# A minibinder against a Bacteroidota ribonuclease H

The target is a ribonuclease H from Bacteroidota, or possibly one domain of it. Enzymes of this family cut the RNA strand of RNA–DNA hybrids.

Target sequence: MTATIYTDGSCHTQSLKGGWAAIIFVDDEKVVLTGEAFNTTHNRMELMAVIKAISYVQDKYSSITAMDIISDSQYVVGLADRREKLTAQHFTTKKGTEIRNADLVKTLLTYIAELPLTFTKVKAHQKKDNELNFNIEVDKLSRNIVRKP

The starting binder has 93 residues: DEDLYDRAEEEEYVEDLEEIEAGGDYYTVHRLKDGRVFVFNQDDPDDIVVIDPAGESRRLTLAELRAQGDPAALALALYNYSDHPLFLEDLSQ

This is the structural model for those sequences.
């Protein structure tokens, strides 16, 4: 059983309200997850969306053999390639302070090491090319979370 | 004024946004409509580079960037580091 997962994160910088969304396809099922957070950033919400989607799939589907995570965020998609450097630096900056989002970065790198994940980078918005563009749909979901009162 | 910030403030000033990896560090590169380029290290908020339209570069900490009072620079800093204590310094009071 294979899961296809579209994710996005958004943040309104004045209110510090963030929103994250995931659209998960397993067999013929479509699952939509959303959530909000405060005192956060765009990149933190991008990480949160992925982590929440992986956690959901693990909890709900015991026979998953692969998860494909589709994101327009290079910060998310490129994280696996940074594992050796981040680990060697103990997740710190040159000054010895903890890197930003270290908690979520460590969590996602643990999933990458233990689970059959693949990451697919997509371009932001190809307005005229797609009849079904779940990257646009998931972007709207995350932005709508931020815009709610 | 709140509607101005609701319109994705960084988009008002930014012509192009790129994401790059260099030396294992991850950066966002904001090319502004006024010709300046801002480079933010996503792991380290005190590793910021500003390149003026003439190509001269300057390295700044987040505190130095915030102190300039430049609305464009502030919008970009909030985009990258909105949860940083410098933006929340009175939160506990």
């Amino acid at each position: 059983m294979t899961a296809t997962i579209y994710t996005d994160g958004s943040c309104h910088t004045q209110s510090l309200k963030g929103g994250w969304a995931a659209i998960i396809f397993v067999d013929d099922e479509k699952v939509v997850l959303t959530g909000e957070a405060f005192n956060t950033t765009h990149n933190r919400m991008e990480l949160m969306a992925v982590i929440k989607a992986i956690s959901y799939v693990q909890d709900k589907y015991s026979s998953i053999t692969a998860m494909d995570i589709i994101s327009d965020s290079q910060y998310v998609v490129g994280l696996a390639d940074r594992r050796e450097k981040l680990t060697a630096q103990h997740f710190t900056t040159k000054k010895g302070t903890e890197i930003r989002n270290a908690d979520l970065v460590k969590t996602l790198l643990t999933y990458i090491a233990e689970l059959p994940l693949t990451f697919t980078k997509v371009k932001a918005h190809q307005k005229k090319d797609n009849e079904l563009n779940f990257n646009i749909e998931v972007d709207k979901l995350s932005r709508n979370i931020v815009r709610k009162p | 004024d709140e509607d101005l910030y609701d319109r994705a403030e960084e988009e008002e000033y930014v012509e192009d946004l790129e994401e790059i990896e260099a030396g294992g560090d991850y950066y966002t590169v904001h090319r502004l409509k006024d010709g300046r380029v801002f480079v933010f290290n996503q792991d380290d908020p005190d590793d910021i580079v500003v390149i003026d339209p003439a190509g001269e570069s300057r390295r700044l900490t987040l505190a130095e960037l915030r102190a300039q009072g430049d609305p464009a620079a502030l919008a970009l800093a909030l985009y990258n580091y909105s949860d940083h204590p410098l933006f929340l310094e009175d939160l506990s009071q």

The site spans helical target residues, including Gln74, Tyr75, Arg82 and Lys85, and loops around Thr13, Thr40 and Arg100. All structures and outcomes here are computed, and none has been tested experimentally. Each mutant is made from the baseline, the best design so far, and compared with it.

## The first two strands and the outlying positions

With Glu21Arg and Tyr26Asn, the binder is predicted to hold the target less firmly. Glu21, in strand 1, rests against the target's Arg82, while arginine only grazes that area. Tyr26, in strand 2, lies against the target's Gln74 and Tyr75 and hydrogen-bonds to the Tyr75 backbone, but asparagine meets Arg82 instead. Binder Gln42 also loses its hydrogen bond to target Asn43. Charge repulsion, the missing ring or both could be responsible.

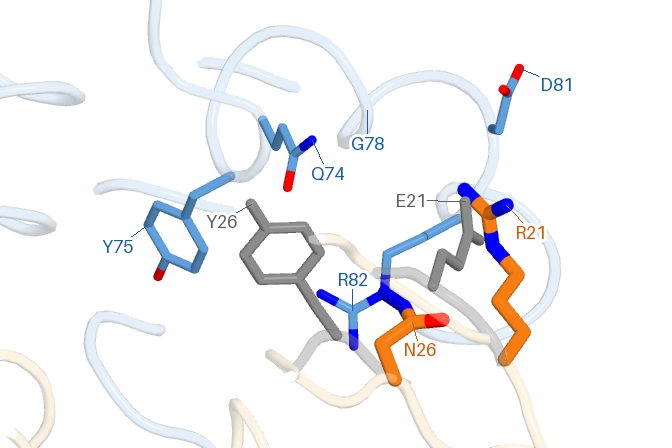
Glu21Arg and Tyr26Asn near target Gln74, Tyr75 and Arg82, with old side chains gray, new ones orange and target residues blue. Only one of the repeated predictions is pictured each time, with dashes for its possible hydrogen bonds; the text counts only contacts that most of the models share.

The computed effect of Asp6Ser with Ser82Asp is strongly negative for binding, and the mutant cannot be placed reliably. Asp6, in helix 1, has no lasting contact. Ser82, in a loop, sits against the target's Thr13 and hydrogen-bonds to its Thr40 backbone. A carboxylate may fit poorly there, though neither swap is isolated.

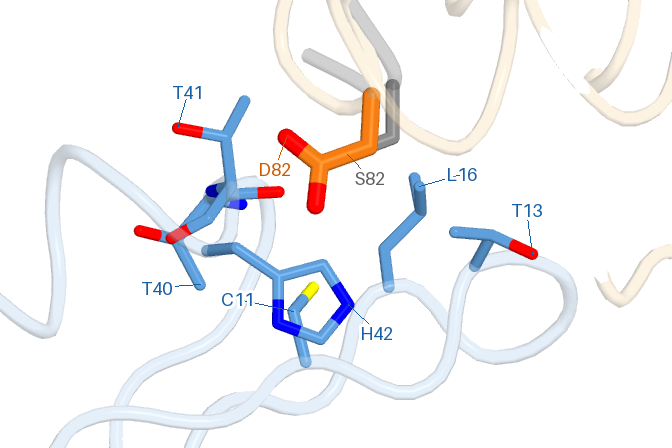
Ser82Asp near target Thr13, Thr40 and Thr41, with the mutant laid onto the earlier design's pose.

For Glu21Lys, predicted affinity is lower than the baseline's. Lysine leaves the target's Arg82 and only brushes Asp81, while binder Tyr26 trades its hydrogen bond to the Tyr75 backbone for one to Gln74. As with arginine, a positive charge beside Arg82 seems a poor substitute for an acid.

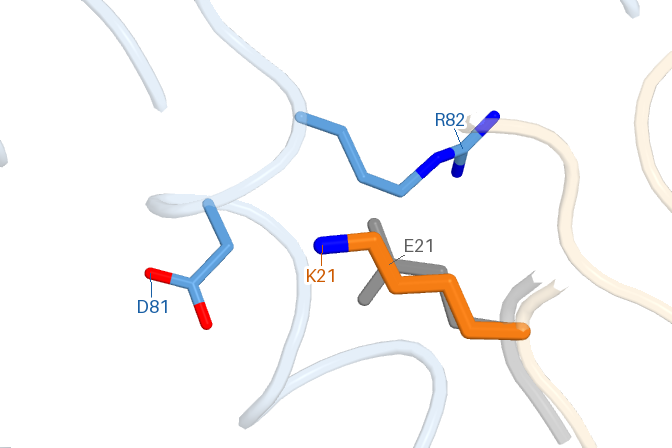
Glu21Lys beside target Asp81 and Arg82.

In terms of binding, Glu10Lys with Asp25His presumably makes the binder inferior to the baseline. Position 10, in helix 2, has no stable contact either way. Asp25, in strand 2, forms a salt bridge with the target's Lys85, whereas histidine only skims Gln89, Thr92 and their neighbours. Binder Gly23 also loses its backbone hydrogen bond to Lys85. Giving up these bonds with no replacement is the likely cost.

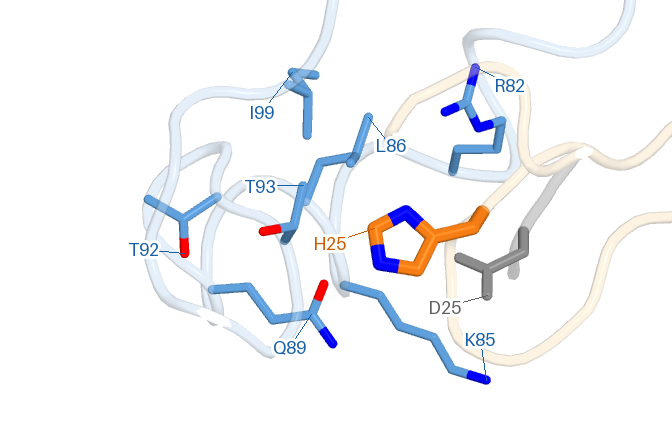
Asp25His among target Lys85, Gln89, Thr92 and Thr93.

## Helix 4 and the binder's loops

Tyr79Lys is predicted to preserve the baseline's affinity. In helix 4, the tyrosine leans on the target's His42, while lysine makes only a glancing contact with Thr13. The ring's contact appears dispensable, and the baseline stays.

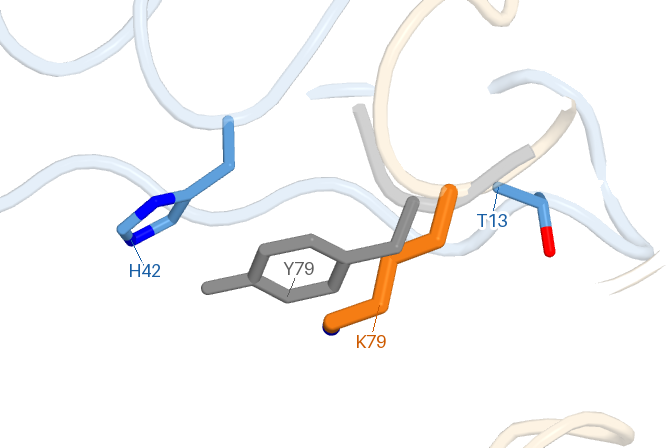
Tyr79Lys near target Thr13 and His42.

With Gly23Pro, the modelled binder grips the target less firmly. Gly23, in the loop between the first two strands, hydrogen-bonds through its backbone to the target's Lys85, and proline keeps only faint contact. Binder Glu21 leaves Arg82 and bonds to Gln74. Proline restricts the backbone and has no amide hydrogen, so it probably disturbs this turn.

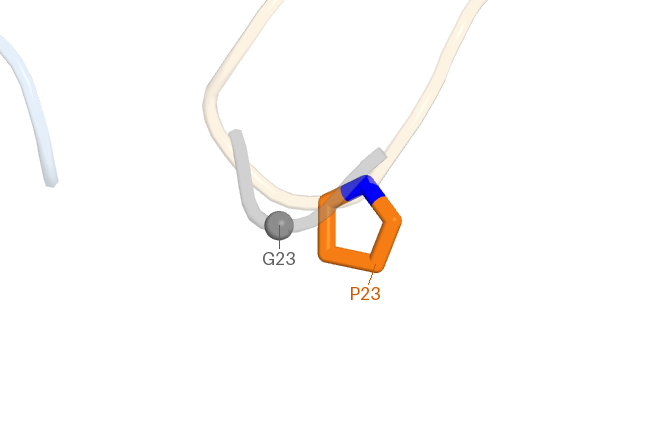
Gly23Pro, with no target residue close enough to be drawn.

Glu21Lys with Asp46His is computed to be strongly negative for binding, leaving no trustworthy pose. Glu21 normally meets the target's Arg82, and the loop residue Asp46 lies just within reach of Lys95. The drop exceeds that of Glu21Lys alone, suggesting that removing another acid near a basic residue adds to the damage.

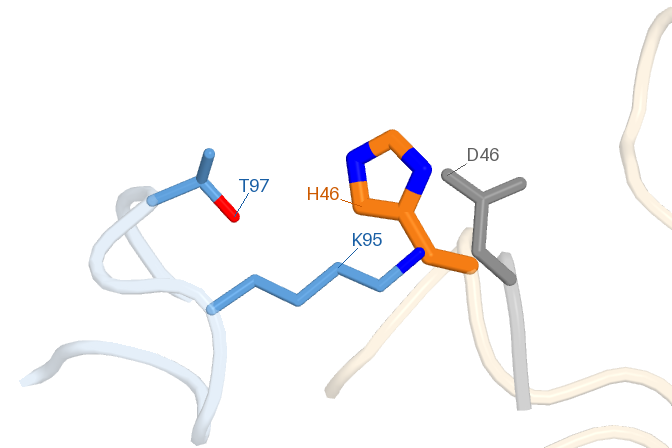
Asp46His near target Lys95 and Thr97.

For Tyr81Pro, expected affinity is far lower, and the binder's placement becomes uncertain. Tyr81 lies against the target's Arg100, in the loop that also carries binder Ser82 and Asp83. Proline removes a ring well suited to arginine and may distort that whole stretch.

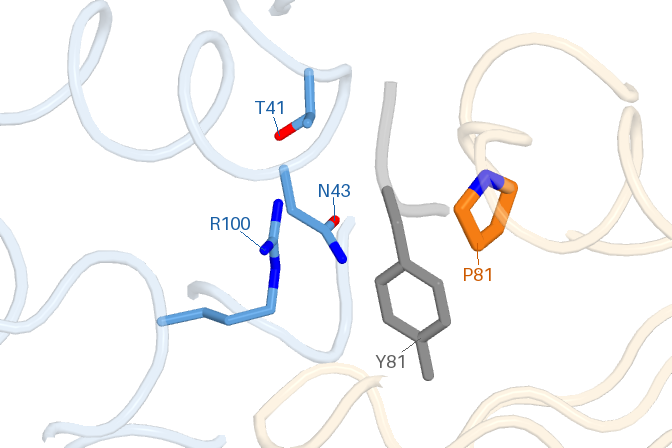
Tyr81Pro near target Thr41, Asn43 and Arg100, with the mutant laid onto the earlier design's pose.

## Strand 2, the N-terminal helices and the Arg100 region

Tyr26Phe presumably makes the binder superior to the baseline in binding. The ring still rests on the target's Gln74 and Tyr75, but the hydrogen bond to the Tyr75 backbone goes with the hydroxyl. Together with the asparagine mutant, this suggests that the ring is what counts, and the hydroxyl may not repay the cost of shedding water. Phe26 joins the baseline.

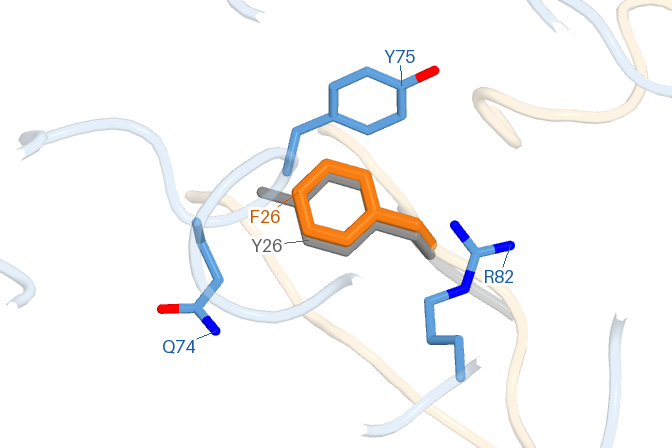
Tyr26Phe beside target Gln74, Tyr75 and Arg82.

Asp6Glu is predicted to leave affinity about where it is. Aspartate has no persistent contact here, and the longer glutamate just reaches the target's Arg147. Elsewhere, a salt bridge that this baseline makes between binder Asp46 and target Lys95 disappears, with little net effect. The swap is not kept.

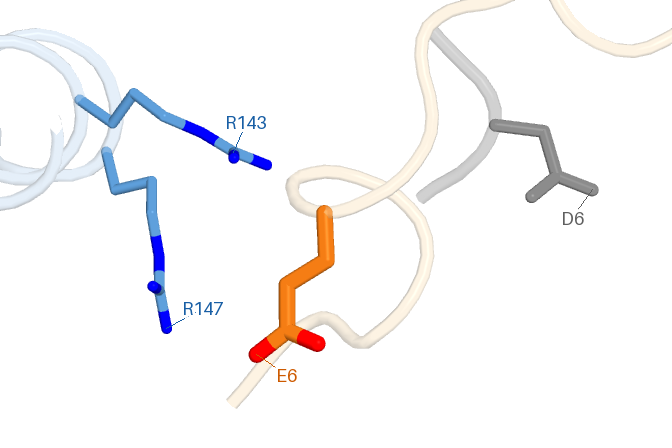
Asp6Glu near target Arg143 and Arg147, with the old binder laid onto the new pose.

With Asp6Ala and Glu9Asp, the binder is expected to hold on about as firmly. Glu9, in helix 2, hydrogen-bonds to the target's Gln14, but the shorter aspartate only grazes it, as does Ala6. That bond seems to matter little, and the baseline stands. Tolerance of alanine at position 6 also points toward Ser82Asp as the cause of the earlier large drop.

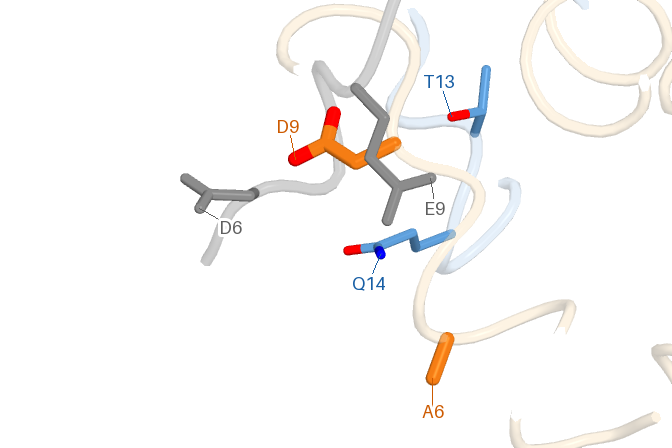
Asp6Ala and Glu9Asp near target Thr13 and Gln14.

The computed outcome of Pro45Gln with His84Glu is flat for binding. Both swaps are in loops. Glutamine turns the proline's packing against the target's Arg100 into a hydrogen bond, while Glu84 lacks the histidine's light contact with that arginine. The pose shifts, drawing binder Asp83 off Thr40 and Thr41, and binder Leu88 off Asn39. Gains and losses may cancel, and neither swap is carried forward.

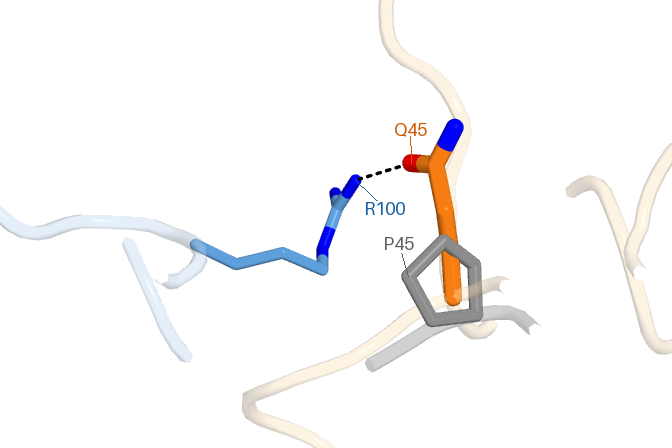
Pro45Gln beside target Arg100.

## Around the target's Gln89 and Arg82

For Asp25Arg, predicted affinity is higher than the baseline's. The salt bridge to the target's Lys85 goes, but arginine lies along Gln89 and hydrogen-bonds to it and to the Thr92 backbone. Binder Gly23 moves its backbone bond from Lys85 to Gln89, and binder Glu19 loses its packing against Gln74. Arginine's length and hydrogen-bond donors apparently secure partners that histidine only skimmed. Arg25 enters the baseline.

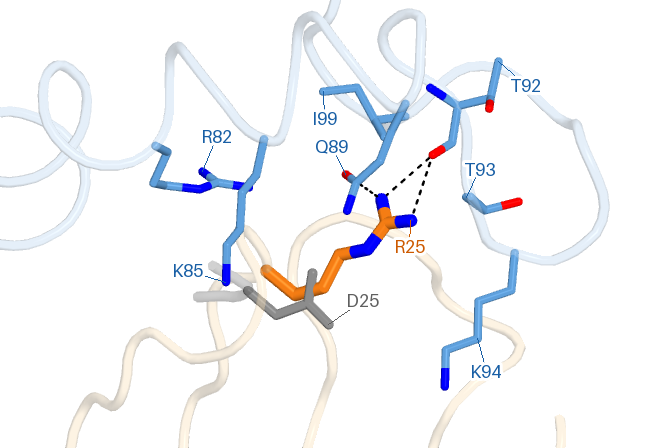
Asp25Arg among target Lys85, Gln89, Thr92 and Thr93.

On this baseline, Glu21Lys presumably makes the binder far inferior in binding, and no dependable pose emerges. The swap again replaces the acid resting on the target's Arg82 with a like charge. Having Arg25 nearby may worsen the repulsion, though the contacts do not explain the larger penalty.

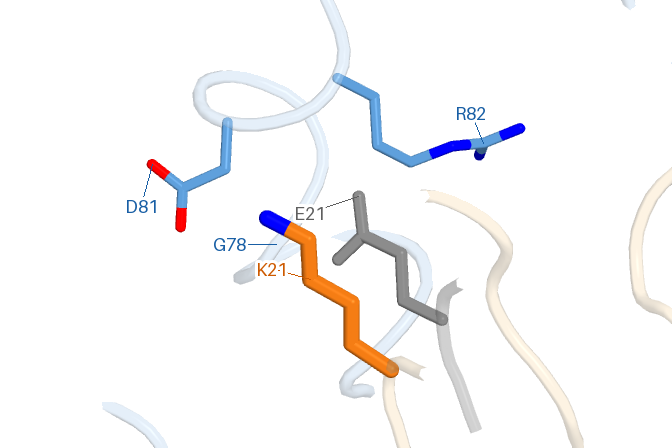
Glu21Lys near target Gly78, Asp81 and Arg82.

## The target's Thr13 loop and its surroundings

Pro45Ala with Leu78Gln is predicted to enhance affinity over the baseline. Alanine keeps only slight contact with the target's Arg100. In helix 4, Leu78 merely brushes the target's Thr13, whereas glutamine hydrogen-bonds to its backbone. That bond is a plausible source of the gain, but alanine could also relax its loop, so neither swap can take sole credit. Both are carried forward.

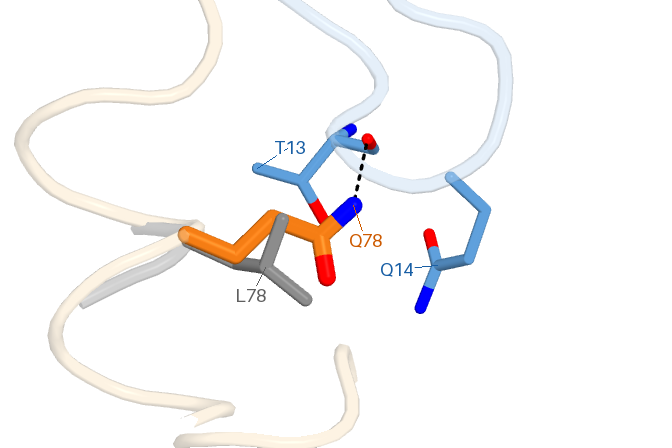
Leu78Gln beside target Thr13 and Gln14.

With Asp6Glu, the modelled binder again holds the target about as firmly. In this baseline Asp6 forms a salt bridge with the target's Arg143, and glutamate exchanges it for a faint contact with His12. The bridge seems to add little, and Asp6 stays.

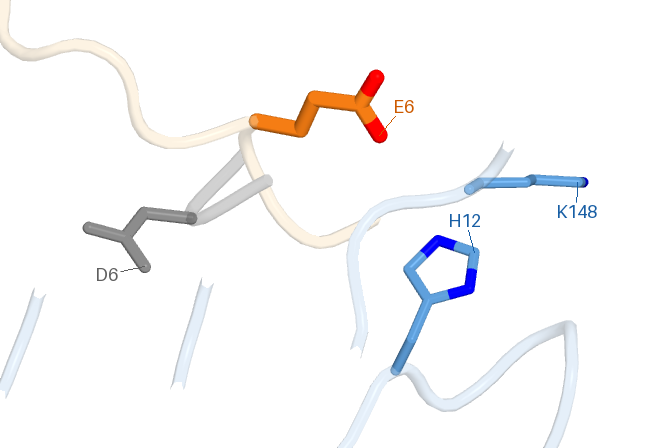
Asp6Glu near target His12 and Lys148, with the old binder laid onto the new pose.

Tyr79Phe with Asn80Val is computed to be strongly negative for binding, and the complex cannot be modelled with confidence. In the baseline, these helix 4 residues make only light contacts, Tyr79 with the target's Thr13 and Asn80 with Thr41 and Arg100, which hardly explains the drop. Since position 79 tolerated lysine, suspicion falls on the branched valine, which might disturb the helix end and the following loop.

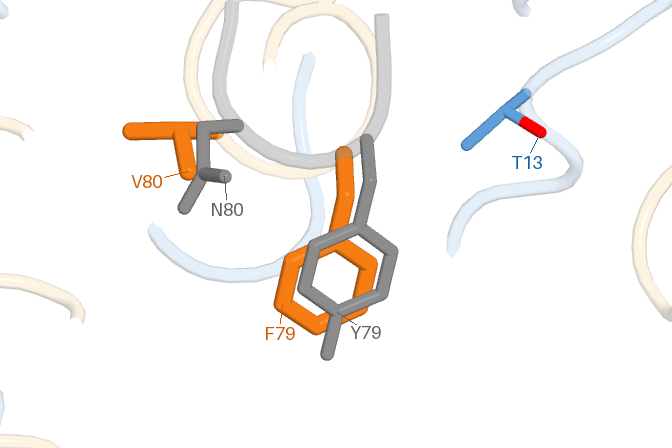
Tyr79Phe and Asn80Val near target Thr13, with the mutant laid onto the earlier design's pose.

## What the target asks of a binder

The best design carries Asp25Arg, Tyr26Phe, Pro45Ala and Leu78Gln. It is predicted to bind far better than the starting design, with a confidently modelled interface.

Final sequence: DEDLYDRAEEEEYVEDLEEIEAGGRFYTVHRLKDGRVFVFNQDDADDIVVIDPAGESRRLTLAELRAQGDPAALALAQYNYSDHPLFLEDLSQ

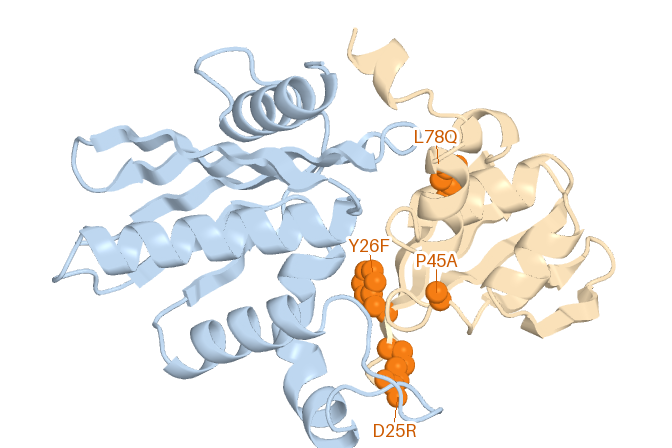
The whole final complex, with the target pale blue, the binder pale orange and side chains that differ from the start as orange spheres.

The predictions favor an acid at binder position 21 beside the target's Arg82, glycine at 23, arginine at 25 reaching Gln89 and Thr92, and phenylalanine at 26 against Gln74 and Tyr75. They also favor Gln78, bonded to the Thr13 backbone, in combination with Ala45. Binder Tyr81 against Arg100 and the small, polar Ser82 beside Thr40 appear worth keeping.

Other binder residues carry the modelled interface but were never varied. Asp43 and Asp83 form salt bridges with the target's Arg82 and Arg100, respectively. Tyr5 rests on His12 and the helix bearing Arg143, and Leu88 and Leu91 cover Leu16. Binder positions 6 and 9 seem more forgiving.

The predictions disfavor a positive charge at binder position 21 and proline at 23 or 81. Less certainly, because each came with another swap, they argue against histidine at 25 or 46, asparagine at 26, valine at 80 and aspartate at 82.